# Tuning a minibinder against an NlpC/P60 protein

The starting design is a 73-residue helical minibinder that rests mainly on loops of its target, an NlpC/P60 domain-containing protein from Bacillaceae. Every structure here, and every gain, loss or lack of change, is a computational estimate rather than a measurement.

Target sequence: MKYYQPGSVTTGGGKNPGAGGNSGSKVADVGRQWIGRSTYVFGGGRNTSDIARGVFDCSSFVRWAFEQTGVNVSPMGSVSTETLNKIGTKISPNDMKAGDVIFFDTYKHDGHVGIVIDKNTFIGCQTNKGVSIEDLNNSYWKKVFSGHVRRY

Starting binder: MTKEELVEKLKELYPKASKKRIENIVDYAGSPEIALRMAIEVLERGEGFAPLYTPKERKKILKKAKKTLKKWQ

In silico complex, binder last:
């Protein structure tokens, strides 16, 4: 069964946007280890067994990444885009930088969340890809980006 | 299942949800199983199109949607 896959880079291993990329932000960089080694599971990544296997969804990946920096942004078992979109300080997209948290109005308001790498890219756990680096100038992400960015 | 067929199936399950809201789910989800799981979540959490339905209607729709999900798995 097939249908159109809008807005996503289609490879299972992901294409690294640049060799040796380092954003200068630990939270933006720590998830690179999961590129090509993770699976998107809706509701996944809310227990240690899932995390050990590289199983996440968008919000659980973000929570995990911040945890690796010593920052607890939400309980593991109950993290959601709704818990993540109520903390930190709103940042204008023009001022966003590596480590900021970026939201998209996908299947619902703030239905997707990722971590900014630079003005053009974010890392997150995407449907049918797992953890991957995404181009904000991609037509899908441009369409669903609401301008909602937060700094924790 | 084609994108159009998935949209039609989800619209049948969620008749008060606009076609545009259904299309947004389908576009994001990338598969019929994930699309249906997200529509179920929206309804269970009272998000998105959920306020269009009474609690009784939500219970009935969720029963049908979860049965459909089992068939797709």

From the binder's second helix, Ile25 touches target Tyr107, while Tyr28 lies among target Thr106, Tyr107, His112 and Thr127. The third helix runs across target Met1, Tyr3, Tyr40, Phe42 and Tyr107, and the binder's Glu41 and Glu47 form salt bridges with target Lys108.

Each variant makes one replacement in the binder and is compared with the parent, the best design up to that point.

## 1. M1E

The binder's Met1, at the start of its chain, rests against the target's own Met1. What does glutamate do here?

Result: Predicted binding is essentially unchanged, and the starting design remains the parent. Glu1 gives up the methionine contact and hydrogen-bonds to target Tyr3, apparently an even trade.

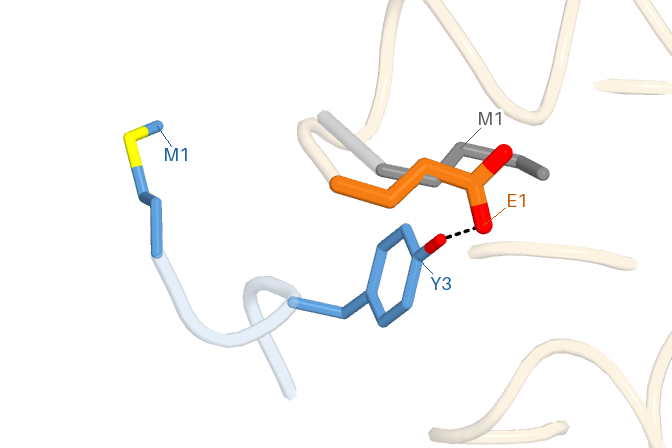
M1E beside target Met1 and Tyr3, with the old side chain gray, the new one orange and target residues blue. Throughout, dashed lines are the polar contacts of just the one model drawn; the text counts only contacts that most of the models share.

## 2. Y28F

Binder Tyr28 packs against target Thr106, Tyr107, His112 and Thr127, and hydrogen-bonds to His112. What happens when its hydroxyl is removed?

Result: The replacement is predicted to strengthen binding, and this variant becomes the parent. Phe28 loses the His112 hydrogen bond but keeps the packing and a backbone hydrogen bond to Thr127, and it also reaches target Tyr140. A plain ring probably settles better among these largely aromatic neighbors.

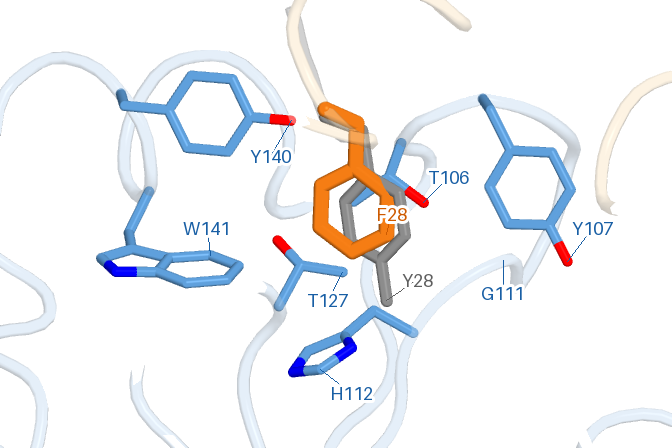
Y28F among target Thr106, Tyr107, His112, Thr127 and Tyr140.

## 3. D27E

Binder Asp27, in the second helix, has no lasting contact with the target. Does it matter if this acid is one carbon longer?

Result: Glutamate is predicted to strengthen binding, so D27E joins Y28F in the parent. Glu27 lies against target Pro6 and Tyr140 and forms a salt bridge with Lys143. The extra length seems to bring the charge within reach of a partner.

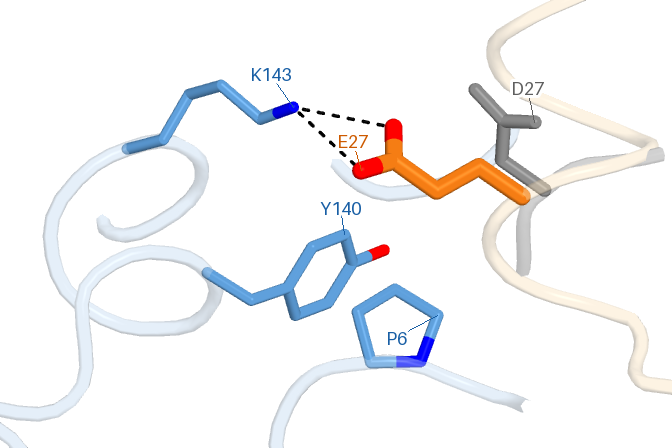
D27E with target Pro6, Tyr140 and Lys143.

## 4. G30S

In the parent, binder Gly30 sits in the loop after the second helix and makes a backbone-to-backbone hydrogen bond with target Tyr3. How does serine fare?

Result: Predicted binding weakens sharply, and the model finds no reliable bound arrangement. Glycine can adopt backbone angles and fit spaces that other residues cannot, and this turn may depend on that.

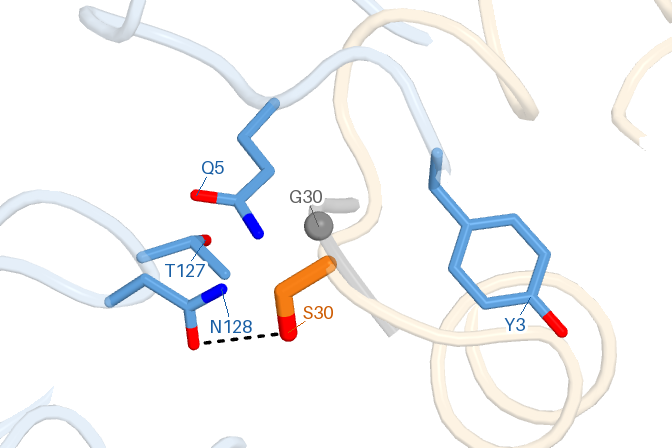
G30S near target Tyr3, Gln5, Thr127 and Asn128.

## 5. L6W

Binder Leu6, in the first helix, leans on target Tyr3. What follows from putting tryptophan there?

Result: The variant is predicted to weaken binding greatly. Trp6 makes no steady target contact, binder Val26 loses its hold on Tyr3, and Phe28 loses a backbone hydrogen bond to target Gln5. The bulky ring probably disturbs the seating of the target's N-terminal segment.

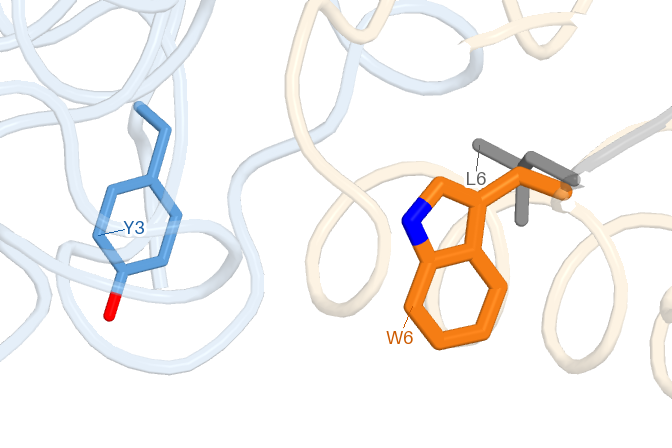
L6W beside target Tyr3.

## 6. F28Q

Binder Phe28 contacts target Thr106, Tyr107, His112, Thr127 and Tyr140, with backbone hydrogen bonds to Gln5 and Thr127. What is the effect of glutamine?

Result: Binding is predicted to weaken severely, with no dependable placement of the binder. A flexible, polar amide presumably cannot supply the broad packing surface of a ring.

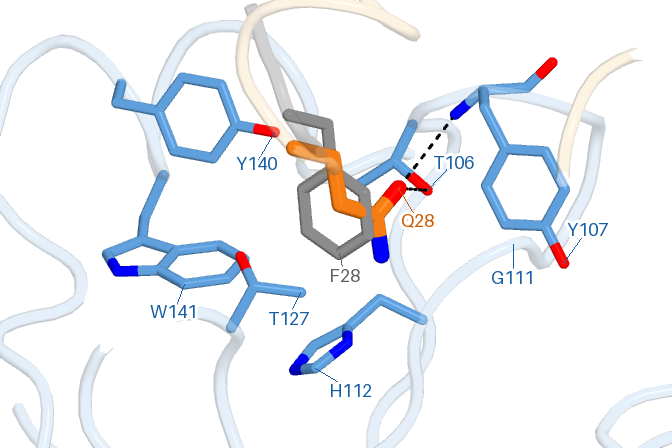
F28Q among target Thr106, Tyr107, His112, Thr127 and Tyr140.

## 7. F28Y

Binder Phe28 lies in the pocket bordered by target His112 and Tyr140. How does tyrosine compare now that Glu27 is next door?

Result: Restoring the hydroxyl is predicted to weaken binding. The His112 hydrogen bond returns, but the ring leaves Tyr140, the backbone bond to Gln5 disappears, and binder Ser31 parts from target Lys2. As in variant 2, the hydrogen bond seems worth less than the fit it displaces.

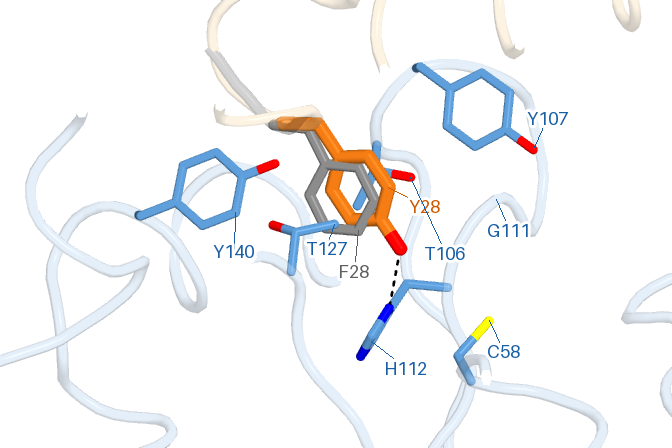
F28Y with target Thr106, Tyr107, His112, Thr127 and Tyr140.

## 8. E47D

Binder Glu47, in the loop after the third helix, packs against target Lys108 and forms a salt bridge with it, close to the like-charged target Glu82. What does a shorter acid do?

Result: The prediction is for weaker binding. Asp47 keeps the salt bridge and stays near Glu82, but no longer packs against Lys108. Contacts with target Lys2, Tyr3 and Gln5 also lapse elsewhere. Side-chain length appears to count alongside charge.

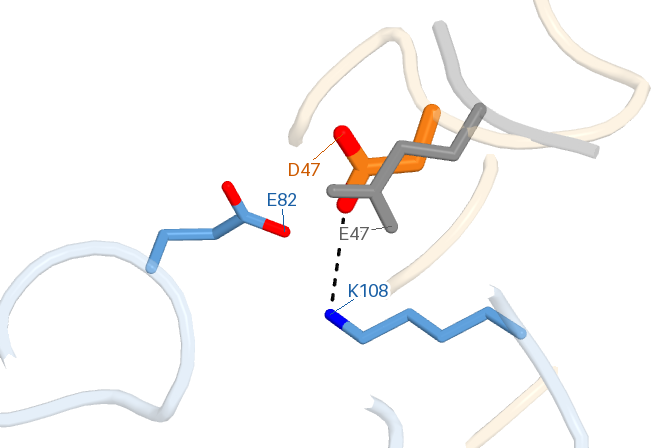
E47D with target Glu82 and Lys108.

## 9. R45V

Binder Arg45, in the third helix, holds its positive charge near that of target Lys108. What happens with a small, neutral valine?

Result: Although it removes a possible repulsion, the replacement is predicted to weaken binding. Val45 has no steady target contact, and some distant contacts with target Tyr3 and Gln5 are lost. The local contacts do not explain this, though valine's poorer fit to helices may contribute.

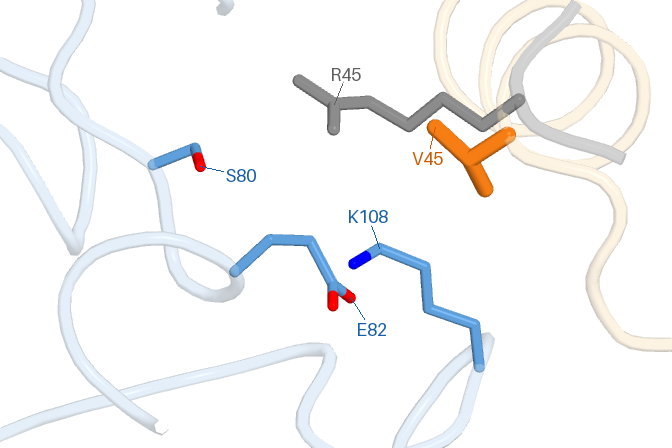
R45V near target Ser80, Glu82 and Lys108.

## 10. E47Y

Binder Glu47 sits near both an opposite charge, target Lys108, and a like one, target Glu82. How does an uncharged aromatic residue perform?

Result: Tyrosine is predicted to weaken binding. It packs against both target residues but forfeits the salt bridge, and the binder's Gly30 and Ser31 lose their contacts with target Tyr3 and Lys2. Together with E47D, this suggests that the position benefits from having both charge and reach.

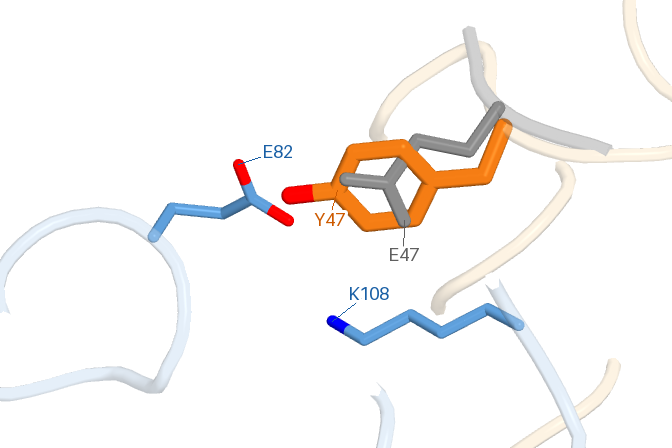
E47Y beside target Glu82 and Lys108.

## 11. E41M

Binder Glu41, in the third helix, touches target Phe42, hydrogen-bonds to Tyr107 and pairs with Lys108. What comes of a nonpolar side chain of similar length?

Result: Methionine is predicted to weaken binding by a wide margin. It packs against Phe42 and Tyr107, and binder Ser31 gains a backbone hydrogen bond to target Tyr3. These contacts apparently cannot make up for the carboxylate's hydrogen bond and salt bridge.

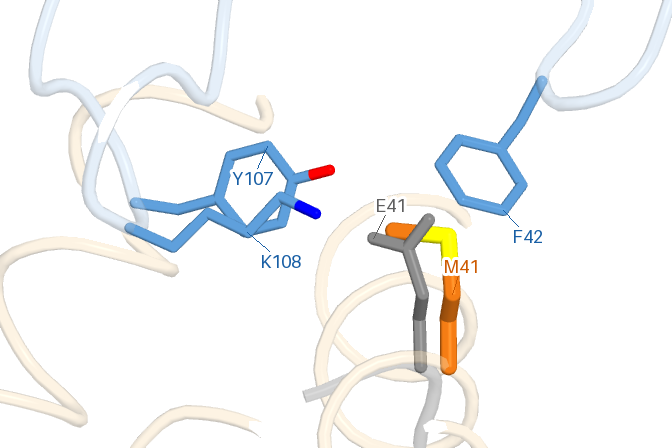
E41M with target Phe42, Tyr107 and Lys108.

## 12. F28I

The ring of binder Phe28 spans target Thr106, Tyr107, His112, Thr127 and Tyr140. How does a branched hydrophobic residue compare?

Result: A large drop in binding strength is predicted. Ile28 still touches Thr106, Tyr107 and Tyr140, but stops packing against His112 and Thr127. Nearby binder residues also lose contacts with target Lys2 and Tyr3. Hydrophobicity alone seems insufficient without a ring's size and flat shape.

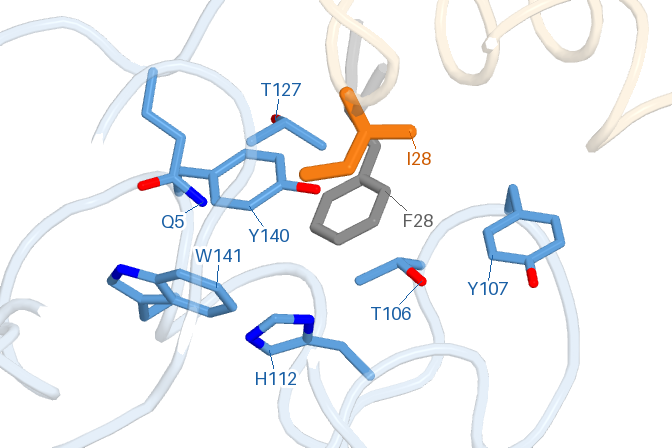
F28I among target Thr106, Tyr107, His112, Thr127 and Tyr140.

## 13. M38H

Binder Met38, in the third helix, lies against target Phe42 and Tyr107. What does histidine do in its place?

Result: This variant is predicted to weaken binding greatly. His38 touches the same rings, but binder Phe28 loses target Gln5 and Tyr140, and Gly30 loses its bond to target Tyr3. A stiffer, more polar side chain may shift the binder enough to loosen those contacts.

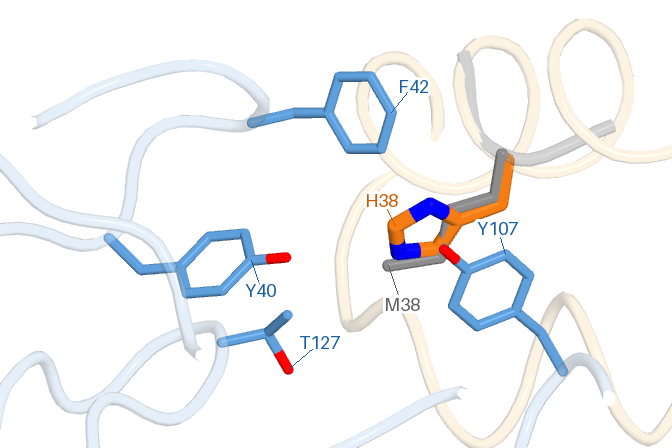
M38H near target Tyr40, Phe42, Tyr107 and Thr127.

## 14. F28E

Binder Phe28 packs among the rings of target Tyr107, His112 and Tyr140 and against Thr106 and Thr127. What is the effect of an acid here?

Result: Predicted binding becomes much weaker. Glu28 hydrogen-bonds to Tyr140 and keeps the backbone bond to Thr127, but packs only against Thr106. Losing the ring is the likely cause, perhaps compounded by partly burying a charge.

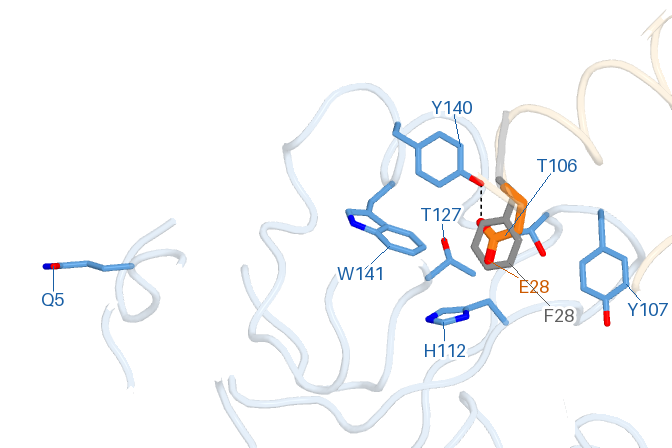
F28E with target Thr106, Tyr107, His112, Thr127 and Tyr140.

## 15. A29L

Binder Ala29, at the end of the second helix, only grazes target Tyr3 and Thr127. What happens when it grows to leucine?

Result: The replacement is predicted to weaken binding drastically, and no convincing complex emerges. There is probably too little room, so a light contact need not signal space to fill.

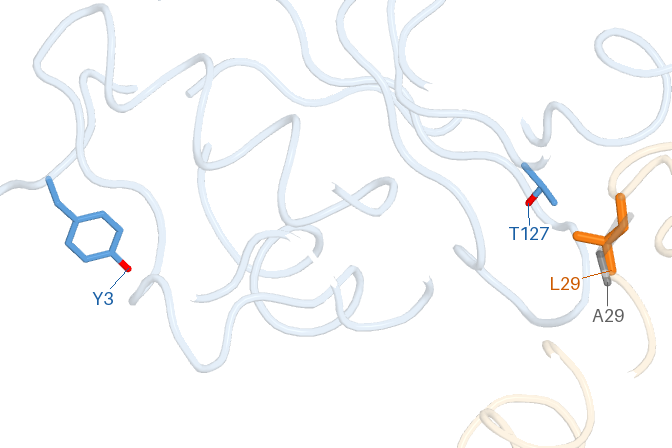
A29L near target Tyr3 and Thr127.

## 16. E27P

Binder Glu27 rests on target Pro6 and Tyr140 and pairs with Lys143. How does proline fare?

Result: Binding is predicted to weaken sharply, and the binder's position becomes uncertain. Proline cannot form the salt bridge, and it lacks the backbone hydrogen that helps hold a helix together. It may therefore also distort the segment carrying Phe28.

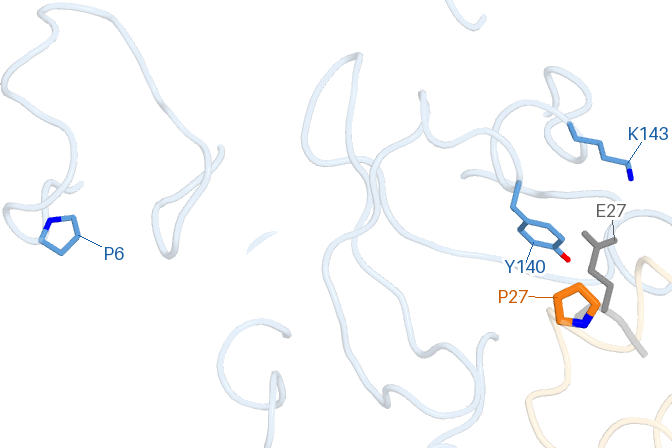
E27P with target Pro6, Tyr140 and Lys143.

## 17. S31W

Binder Ser31, in the loop just before the third helix, touches target Lys2. What does a large aromatic side chain do here?

Result: Tryptophan is predicted to weaken binding greatly. It packs against target Asn128 instead, while binder Val26 loses target Tyr3 and Phe28 loses target Gln5. Its bulk probably displaces the target's N-terminal segment.

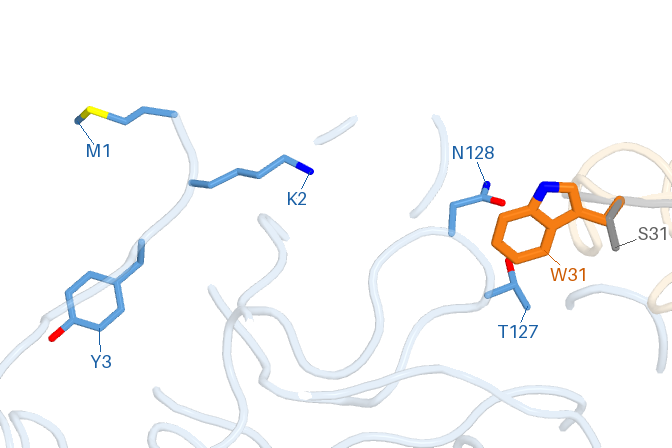
S31W near target Met1, Lys2, Tyr3 and Asn128.

## 18. V26L

Binder Val26, in the second helix, packs against target Tyr3 and bonds to it through the backbone. Does the slightly larger leucine change anything?

Result: Much weaker binding is predicted, and the binder shifts on the target. Leu26 has no steady target contact, binder Leu6 leaves Tyr3, and Phe28 loses its Gln5 bond and Thr127 packing. Binder Arg21 gains hydrogen bonds to the backbone of target Thr106 and Tyr107, apparently without compensating. The fit around Tyr3 seems sensitive to small changes in shape.

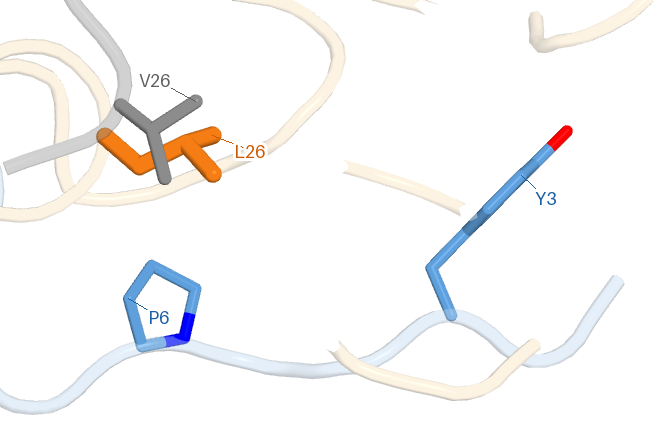
V26L beside target Tyr3 and Pro6.

## 19. V42N

Binder Val42, in the third helix, sits against target Tyr107. How does polar asparagine compare?

Result: Asparagine is predicted to weaken binding by a large amount. It exchanges the packing for a hydrogen bond to the Tyr107 backbone, which suggests that nonpolar contact matters more at this spot.

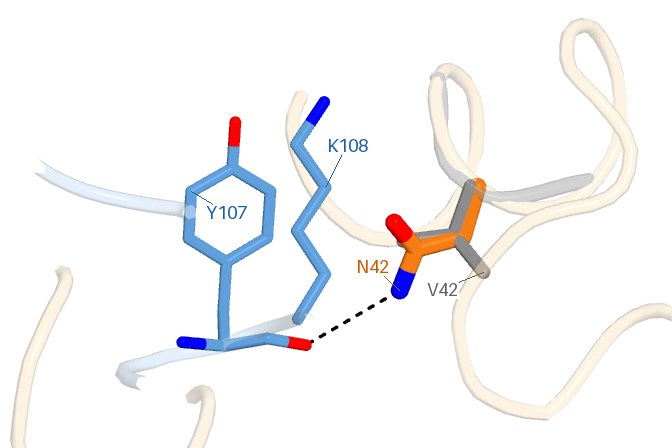
V42N with target Tyr107 and Lys108.

## What this target wants from a binder

The best design is variant 3, which carries Y28F and D27E. It is predicted to bind much more strongly than the starting design, and its interface is modelled with confidence.

Final binder: MTKEELVEKLKELYPKASKKRIENIVEFAGSPEIALRMAIEVLERGEGFAPLYTPKERKKILKKAKKTLKKWQ

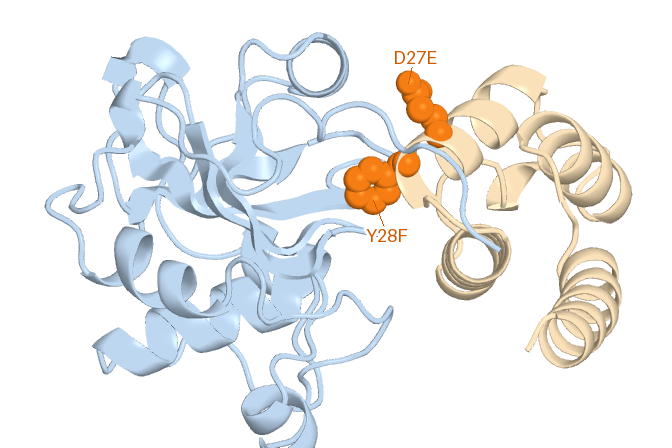
The final complex, with the target pale blue, the binder pale orange and the side chains that differ from the start as orange spheres.

The predictions favor phenylalanine at binder position 28, filling the pocket formed by target Thr106, Tyr107, His112, Thr127 and Tyr140. Tyrosine is less suitable, and the nonaromatic residues tried are far less so. They also favor the nonpolar Met38 and Val42 against target Tyr107, with Met38 reaching target Phe42 as well.

Around this packing, the predictions favor glutamates: binder Glu27 paired with target Lys143, and binder Glu41 and Glu47 with target Lys108. Shorter acids do less well at 27 and 47, and binder Arg45 is preferred to valine despite its nearby like charge.

Beside the target's N-terminal segment, especially Tyr3, the predictions favor keeping the binder's Leu6, Val26, Ala29, Gly30 and Ser31. They argue against adding bulk at those positions, putting proline at 27, or trading close packing at 28 or 42 for a hydrogen bond.